Fitting an antibody to a mixed charged and hydrophobic site on Cas2

A surface that mixes charged and greasy side chains poses two problems at once. A binder must fit the hydrophobic parts closely while offering partners to the polar groups it strips of water. Here the surface belongs to Cas2, a CRISPR-associated endoribonuclease from Bacillales, and the binder is an antibody Fv. Every effect on binding described here comes from scoring computed structures, with nothing measured experimentally.

Target sequence: MSYRFMRVFIMFDLPVETKKQRRVYSKFRKRLTEEGFLMMQYSIYIKSVINKDAAKTTIANVNRYLPTEGQVRALVITEKQ

Starting antibody: VH: QVQLQESGPGLVKPSETLSLTCTVSGFSVSDSELHWVRQAPGKGLEWLGVIFPGGLAVYNTPFTSRLTISVDTSKNQFSLKLSSVTAADTAVYYCAREIDDAFAHWGQGTLVTVSS VL: EIVLTQSPDFQSVTPKEKVTITCRASQSVGSYLHWYQQKPDQSPKLLIKHASTLNSGIPSRFSGSGSGTDFTLTINSLEAEDAATYYCQQTAEYPYTFGQGTKLEIK

In silico complex, binder last:
């Protein structure tokens, strides 16, 4: 039986000019890692999930700690094999 | 009585930014997954993206670099900005509300024409 | 992404006849397949959700069947107001995708 995994990408551009902004940036990255994301490259984190319901749960969890400044975007890509 | 209604300029010049707002009533934007869909004249439906309660958006891959979906909870609205438009972006744009994985409620649609 | 291919693209039909429209998915979508009706200059209207569940307020002459990759929308006794374009949609995975549409006209 073949599996189709989905990858949730979280891509962000957060301000880091002030101490508070840098603390928010570090906290957001730490929360992503604690939730099972891995850094793919600078400001791009990825988590593999087994289906859309898991992807939605992952997105809902990220929504709970979104920074109030900057931009955070998500992309969900399905991988066969 | 759930309603969604799109608003914004009907004409946008090439290379500029298309900006639309969906005003909702009968529910809160913070309670639903809310989508943008478009339909080029005489063509089928194309899903653009969704915004989740909490404000994180998921985009269709071709639009990831040009599209921003955002929400304004205080106005009970969510919006679309599509940058660097061309004639290929001419379409009727719909906002829609997802319930149980299907789009149960749609706005009436607004035609946006990209023309010099 | 999952491509949905509808058949036929166009069908001219006589009132009171049975109409079937098919939707084939390029990969399994389980039961996450929905059907919409769109009349000219109107927004789409949800008919069937989850392959076979009739949406509230939709006439019982509409029905859906299938799972996995092959799905059918049936109109058991066509009425004049059913002239419209019909779309299938999958929501098993992002990006959500629609079929190309099937236009029904009345003879």
């Amino acid at each position: 039986m073949s599996y189709r995994f989905m990858r949730v990408f979280i891509m962000f551009d957060l301000p880091v000019e002030t101490k508070k902004q840098r603390r928010v940036y570090s906290k957001f990255r730490k929360r992503l890692t604690e939730e099972g994301f891995l850094m793919m490259q600078y400001s791009i984190y990825i988590k593999s999930v087994i289906n859309k319901d898991a992807a939605k749960t992952t997105i809902a969890n990220v929504n709970r700690y979104l920074p109030t400044e900057g931009q955070v975007r998500a992309l969900v890509i399905t991988e066969k094999q | 009585q759930v309603q969604l209604q799109e608003s914004g300029p009907g004409l946008v010049k090439p290379s500029e930014t298309l900006s639309l707002t969906c005003t909702v009533s009968g529910f809160s934007v913070s309670d639903s997954e809310l989508h943008w869909v478009r339909q080029a004249p005489g063509k089928g439906l194309e899903w653009l993206g969704v915004i989740f309660p909490g404000g994180l958006a998921v985009y269709n891959t071709p639009f990831t670099s040009r599209l921003t979906i955002s929400v304004d909870t205080s106005k009970n609205q969510f919006s679309l900005k599509l940058s660097s438009v061309t004639a290929a972006d001419t379409a009727v744009y719909y906002c829609a509300r997802e319930i149980d994985d299907a789009f149960a409620h749609w706005g009436q649609g607004t035609l946006v024409t990209v023309s010099s | 992404e999952i491509v949905l291919t509808q058949s036929p693209d166009f069908q001219s039909v006589t009132p009171k006849e049975k109409v079937t429209i098919t939707c084939r998915a390029s990969q399994s979508v389980g039961s996450y397949l929905h059907w919409y009706q769109q009349k000219p200059d109107q927004s789409p209207k949800l008919l069937i959700k989850h392959a076979s569940t009739l949406n509230s307020g939709i006439p019982s002459r509409f029905s859906g069947s299938g799972s996995g990759t092959d799905f059918t929308l049936t109109i058991n006794s066509l009425e004049a107001e059913d002239a419209a374009t019909y779309y299938c949609q999958q929501t098993a995975e992002y990006p959500y995708t629609f079929g190309q549409g099937t236009k029904l006209e009345i003879k």

Antibody residues carry H: or L: for the heavy or light chain, and Cas2 residues have no prefix. Numbering is sequential along each chain. Each mutant is compared with its parent, the best design so far.

We begin with H:A57V in CDR-H2, where alanine shares a backbone-to-backbone hydrogen bond with A74. The mutation is predicted to diminish binding. No reliable pose emerges, though a branched side chain may hinder the backbone pairing.

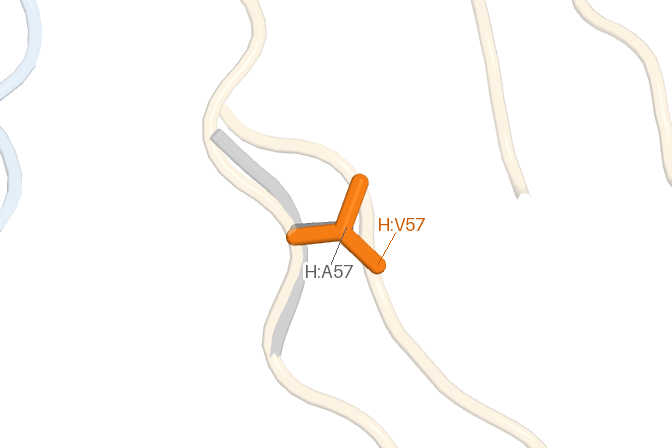
H:A57V, with the old side chain gray and the new orange; target residues, blue in close-ups, are too distant to appear here. Each close-up shows one of several predicted models, with close polar atoms joined by dashes; the text follows the consensus of the predictions, so the two can differ.

H:P53L and H:Y59W change a proline whose backbone bonds to N63 and a tyrosine that rests on R73 and pairs with the A74 backbone. Together they are predicted to diminish binding. The pose is uncertain, and neither larger residue can be blamed alone.

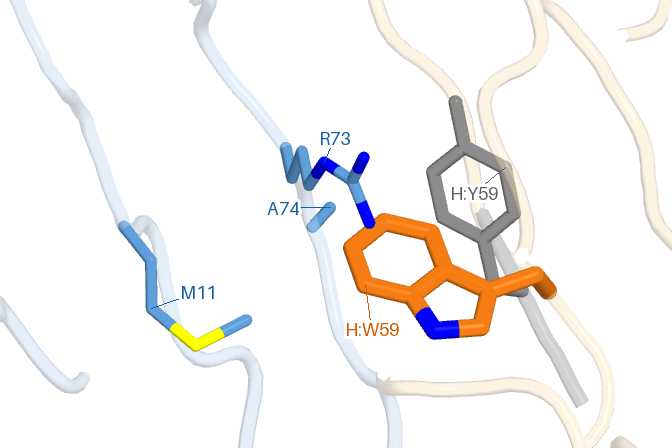
H:Y59W with target residues M11, R73 and A74.

H:G55N comes with L:T91Q, at positions making backbone hydrogen bonds to N63 and K52, respectively. Predicted binding diminishes. There is no dependable structure to explain why, although CDR-H2 may need glycine's flexibility.

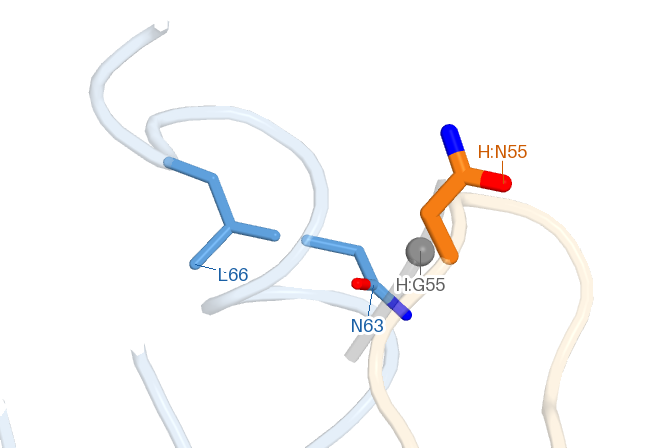
H:G55N beside target residues N63 and L66.

L:A92W replaces a CDR-L3 alanine that only grazes M6 and K52. This is expected to diminish binding. The model cannot place the mutant reliably; perhaps tryptophan is too bulky here.

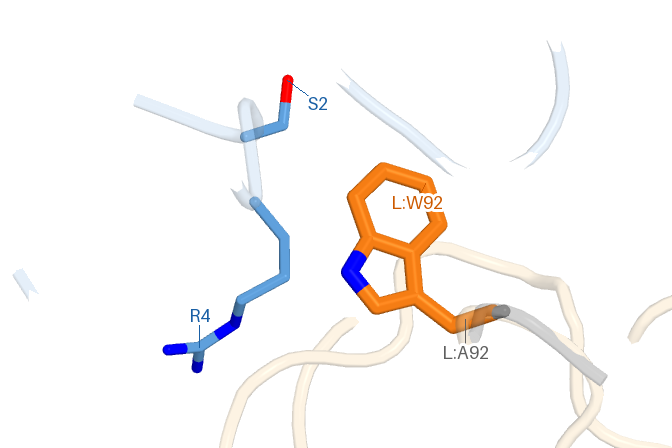
L:A92W with target residues S2 and R4.

H:D101F changes the CDR-H3 aspartate that forms salt bridges with K52 and K56, while L:S28D changes a serine whose backbone bonds to R4. Computed binding diminishes sharply. Leaving the lysines without that acid is a plausible cause, but no trustworthy pose confirms it.

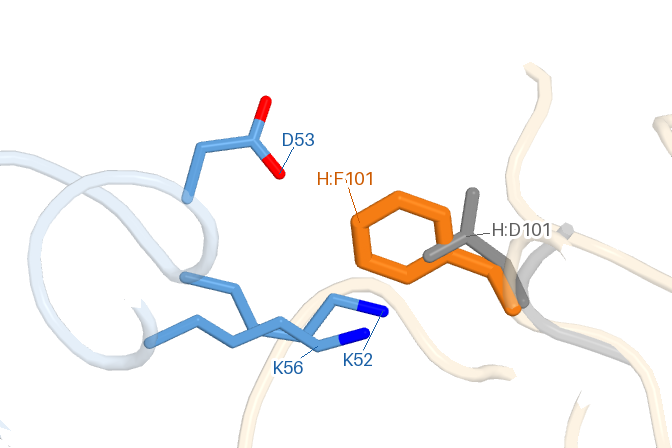
H:D101F laid onto the parent's pose, with target residues K52, D53 and K56.

H:D101Q alters the same aspartate, alongside H:L56M at a leucine nestled among I59, V62, L66, V72, R73 and A74. The pair is predicted to diminish binding. With the pose unresolved, either lost charge or a poorer hydrophobic fit could be responsible.

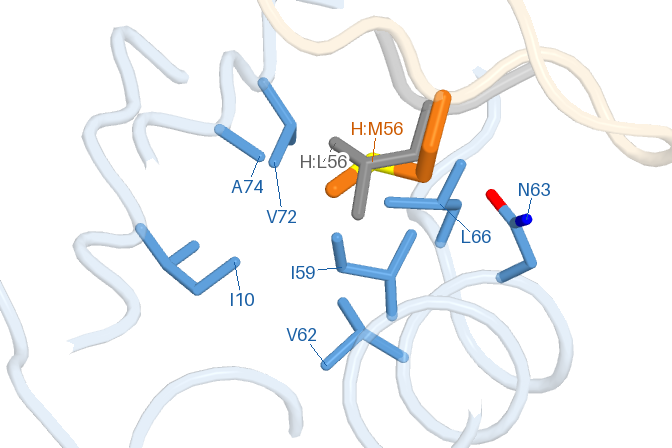
H:L56M among target residues including I59, V62, L66 and V72.

L:Y32K replaces a CDR-L1 tyrosine that has no consistent contact with Cas2. It is predicted to boost binding greatly, and this mutant becomes the parent. The new lysine sits near the like-charged K52, which does not explain the gain. Attraction to neighboring D53 may outweigh that repulsion.

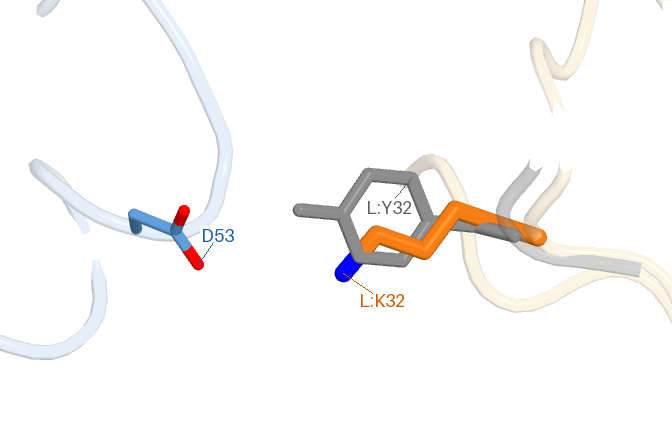
L:Y32K beside target residue D53.

H:E33D and L:E93S alter two glutamates, the first paired with K56, the second paired with R4 and hydrogen-bonded to T78. Modelled binding diminishes. The aspartate still reaches K56, but the serine merely touches T78. The bridge from H:D101 to K56 and the bond from H:G55 to N63 also disappear, so a thinner polar network probably outweighs a new backbone bond from L:Y94 to T78.

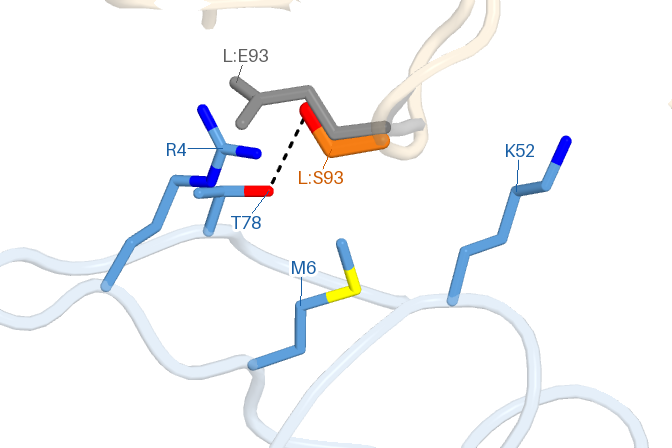
L:E93S with target residues R4, M6, K52 and T78.

H:L56Y changes the leucine lying against I59, V62 and V72, and L:Y94D changes a tyrosine touching K52 and V76. The prediction is greatly diminished binding. The antibody adopts a different pose, with H:Y56 against V16 and E17 and L:D94 bridging to R22, suggesting that the original site accommodates this pair poorly.

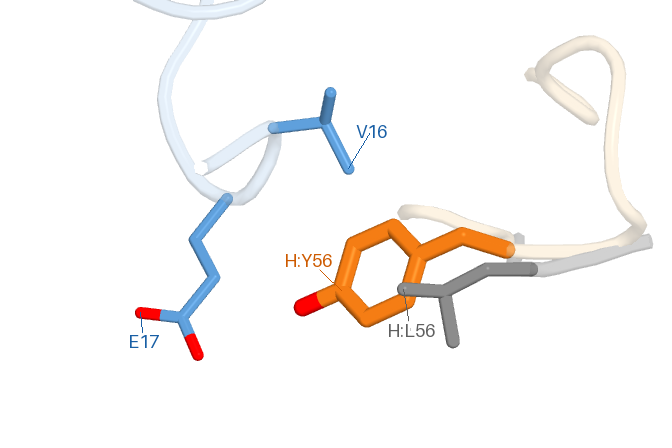
H:L56Y near target residues V16 and E17, with the parent laid onto the new pose.

H:F52L and H:Y59K remove two CDR-H2 rings, one resting on K56 and I59, the other on R73. They are predicted to diminish binding substantially. No pose is convincing, but lost ring surface and a positive charge near R73 could both contribute.

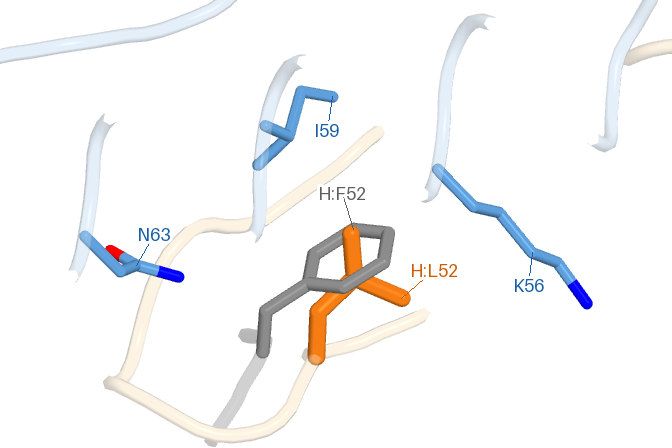
H:F52L with target residues K56, I59 and N63.

H:G54K replaces a glycine that brushes N63 and L66, while L:Y94M replaces the tyrosine against K52 and V76. The combination is predicted to boost binding, and both mutations join the parent. H:K54 lies against N63 and bonds to it through its backbone, as H:P53 loses its own bond there. L:M94 keeps only the V76 contact. H:F52 and H:L56 also settle against N63, so a closer fit to this helix may be the benefit, though neither mutation can be credited alone.

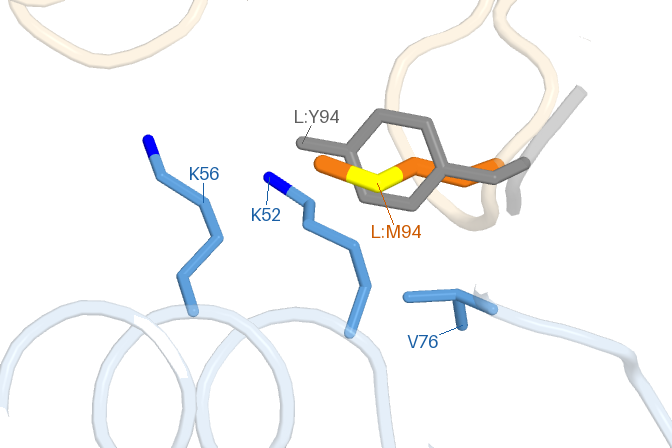
L:Y94M with target residues K52, K56 and V76.

H:E33D and H:F52L shorten the acid paired with K56 and remove the ring now covering K56, I59, A60 and N63. Expected binding diminishes steeply. The aspartate scarcely reaches K56, the leucine retains only I59 and N63, and H:K54 and H:G55 lose their backbone bonds to N63. The smaller pair seems to loosen the hold on the helix.

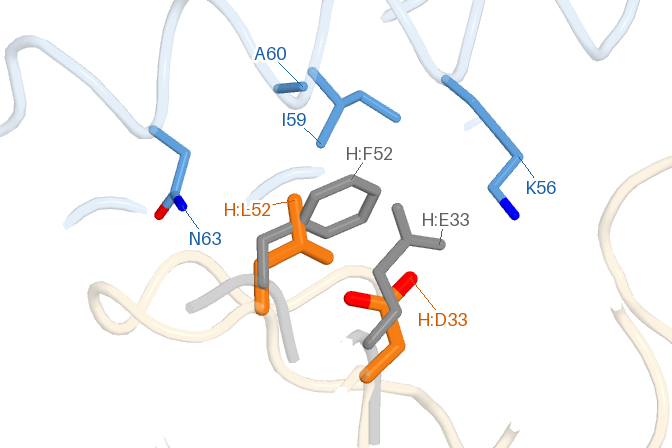
H:F52L and H:E33D with target residues K56, I59, A60 and N63.

H:G55F and H:V58F put rings in place of the glycine bonded to N63 and a valine touching I59, A74 and L75. This is predicted to diminish binding severely. Crowding around CDR-H2 is a reasonable guess, without a reliable structure to check.

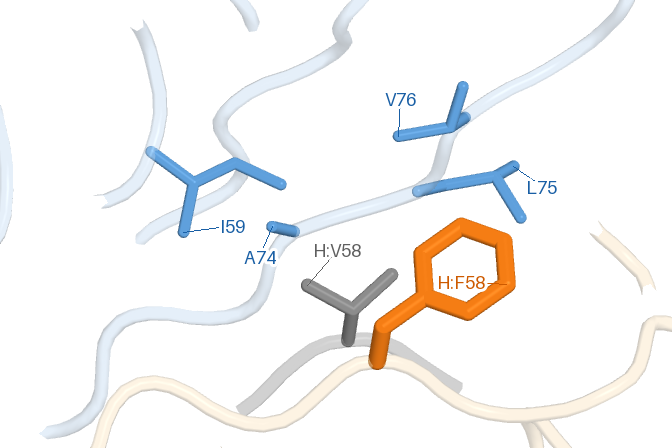
H:V58F with target residues I59, A74, L75 and V76.

L:Y96S trims a CDR-L3 tyrosine that leans on K52. Computed binding diminishes. Serine makes no lasting contact, and although L:M94 now touches K52, the salt bridge from H:D101 to that lysine is lost. The ring may help position K52 for its acidic partner.

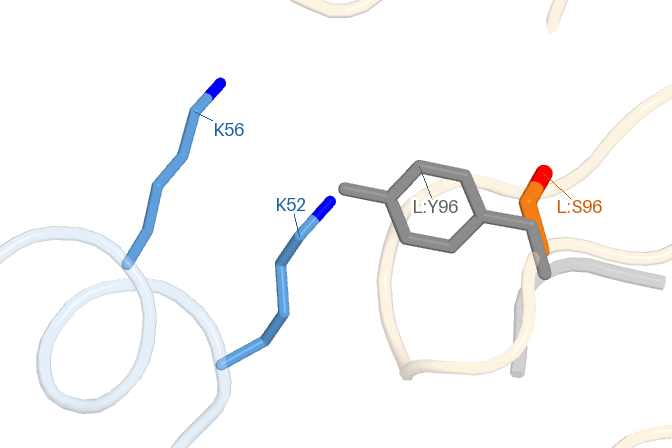
L:Y96S with target residues K52 and K56.

L:K32L removes the lysine near K52, which in the current parent also forms a salt bridge with D53. The swap is predicted to diminish binding greatly. Leucine only skims K52 and cannot pair with D53. Since lysine also outranks tyrosine here, positive charge is probably what counts.

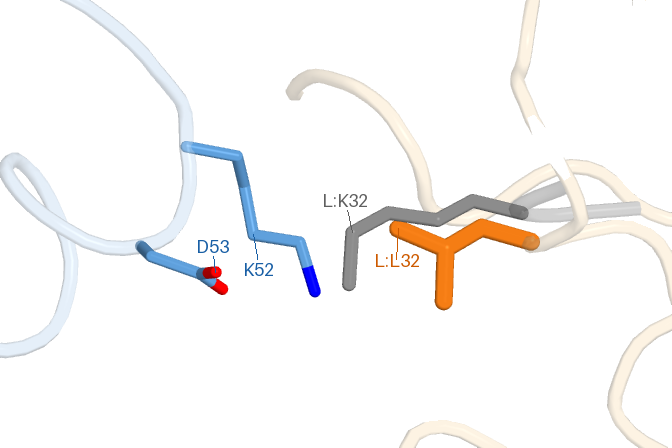
L:K32L beside target residues K52 and D53.

H:E33L replaces the glutamate paired with K56, and H:F52Y adds a hydroxyl to the ring spanning K56, I59, A60 and N63. Together they are predicted to boost binding, and both are carried forward. Leucine hardly meets K56, while tyrosine keeps I59, A60 and N63. These contacts do not explain the gain, though H:E98 and H:D101 still pair with K56 and may make another acid dispensable.

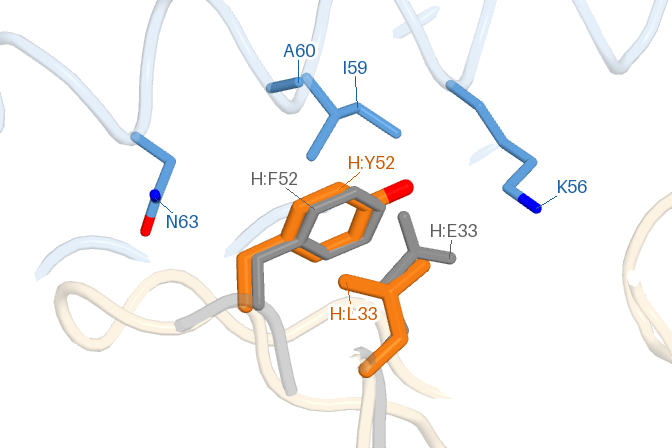
H:F52Y and H:E33L with target residues K56, I59, A60 and N63.

H:L56F enlarges the leucine in the hydrophobic patch around I59 and V72, while L:M94Y restores tyrosine where methionine touches V76. Predicted binding diminishes sharply. Phenylalanine reaches I10 but loses the backbone bond to N63, and tyrosine adds contacts with K52 and K56. The ring at H:56 may displace the loop, although the reversion could share the cost. More contact need not mean a better fit.

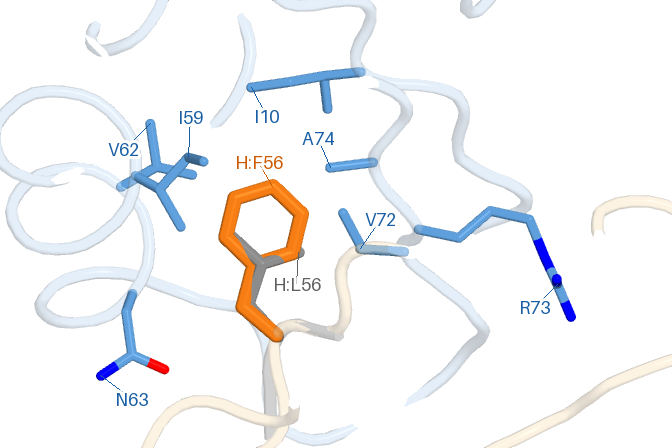
H:L56F among target residues including I10, I59, N63 and V72.

H:G55Y, on its own, replaces the glycine whose backbone bonds to N63. It is predicted to diminish binding heavily, and the pose is left uncertain. Along with the asparagine and phenylalanine mutants, this suggests that the loop needs glycine's small size or backbone freedom.

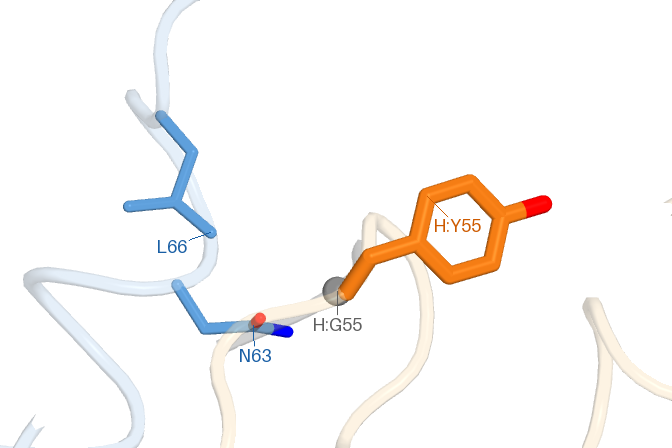
H:G55Y beside target residues N63 and L66.

The best design of the series carries H:E33L, H:F52Y, H:G54K, L:Y32K and L:Y94M. It is predicted to bind far better than the start, with a confidently modelled interface.

Its sequence: VH: QVQLQESGPGLVKPSETLSLTCTVSGFSVSDSLLHWVRQAPGKGLEWLGVIYPKGLAVYNTPFTSRLTISVDTSKNQFSLKLSSVTAADTAVYYCAREIDDAFAHWGQGTLVTVSS VL: EIVLTQSPDFQSVTPKEKVTITCRASQSVGSKLHWYQQKPDQSPKLLIKHASTLNSGIPSRFSGSGSGTDFTLTINSLEAEDAATYYCQQTAEMPYTFGQGTKLEIK

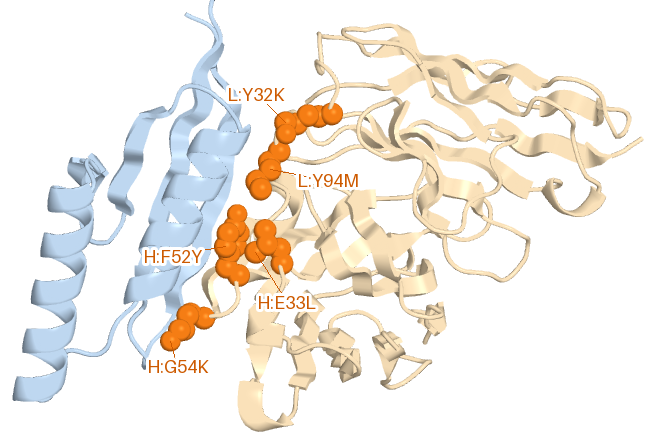
The final complex, with Cas2 pale blue, the antibody pale orange and side chains that differ from the start as orange spheres.

The predictions favor a CDR-H2 that fits closely between the target's helix and strand. That means an aromatic ring at H:52, glycine at H:55, leucine at H:56 and compact residues at H:57 and H:58, with backbone hydrogen bonds to N63 and A74 intact. Lysine at H:54 with methionine at L:94, and leucine at H:33 with tyrosine at H:52, are supported only as pairs.

Around that core, the models favor complementary charges: acids at H:98 and H:101 for the target's lysines, glutamate at L:93 for R4, and lysine at L:32 for D53, with tyrosine at L:96 supporting K52. They argue against rings at H:55, H:56 or L:92, against neutralizing H:D101 or L:K32, and against adding contact area at the expense of the backbone hydrogen bonds.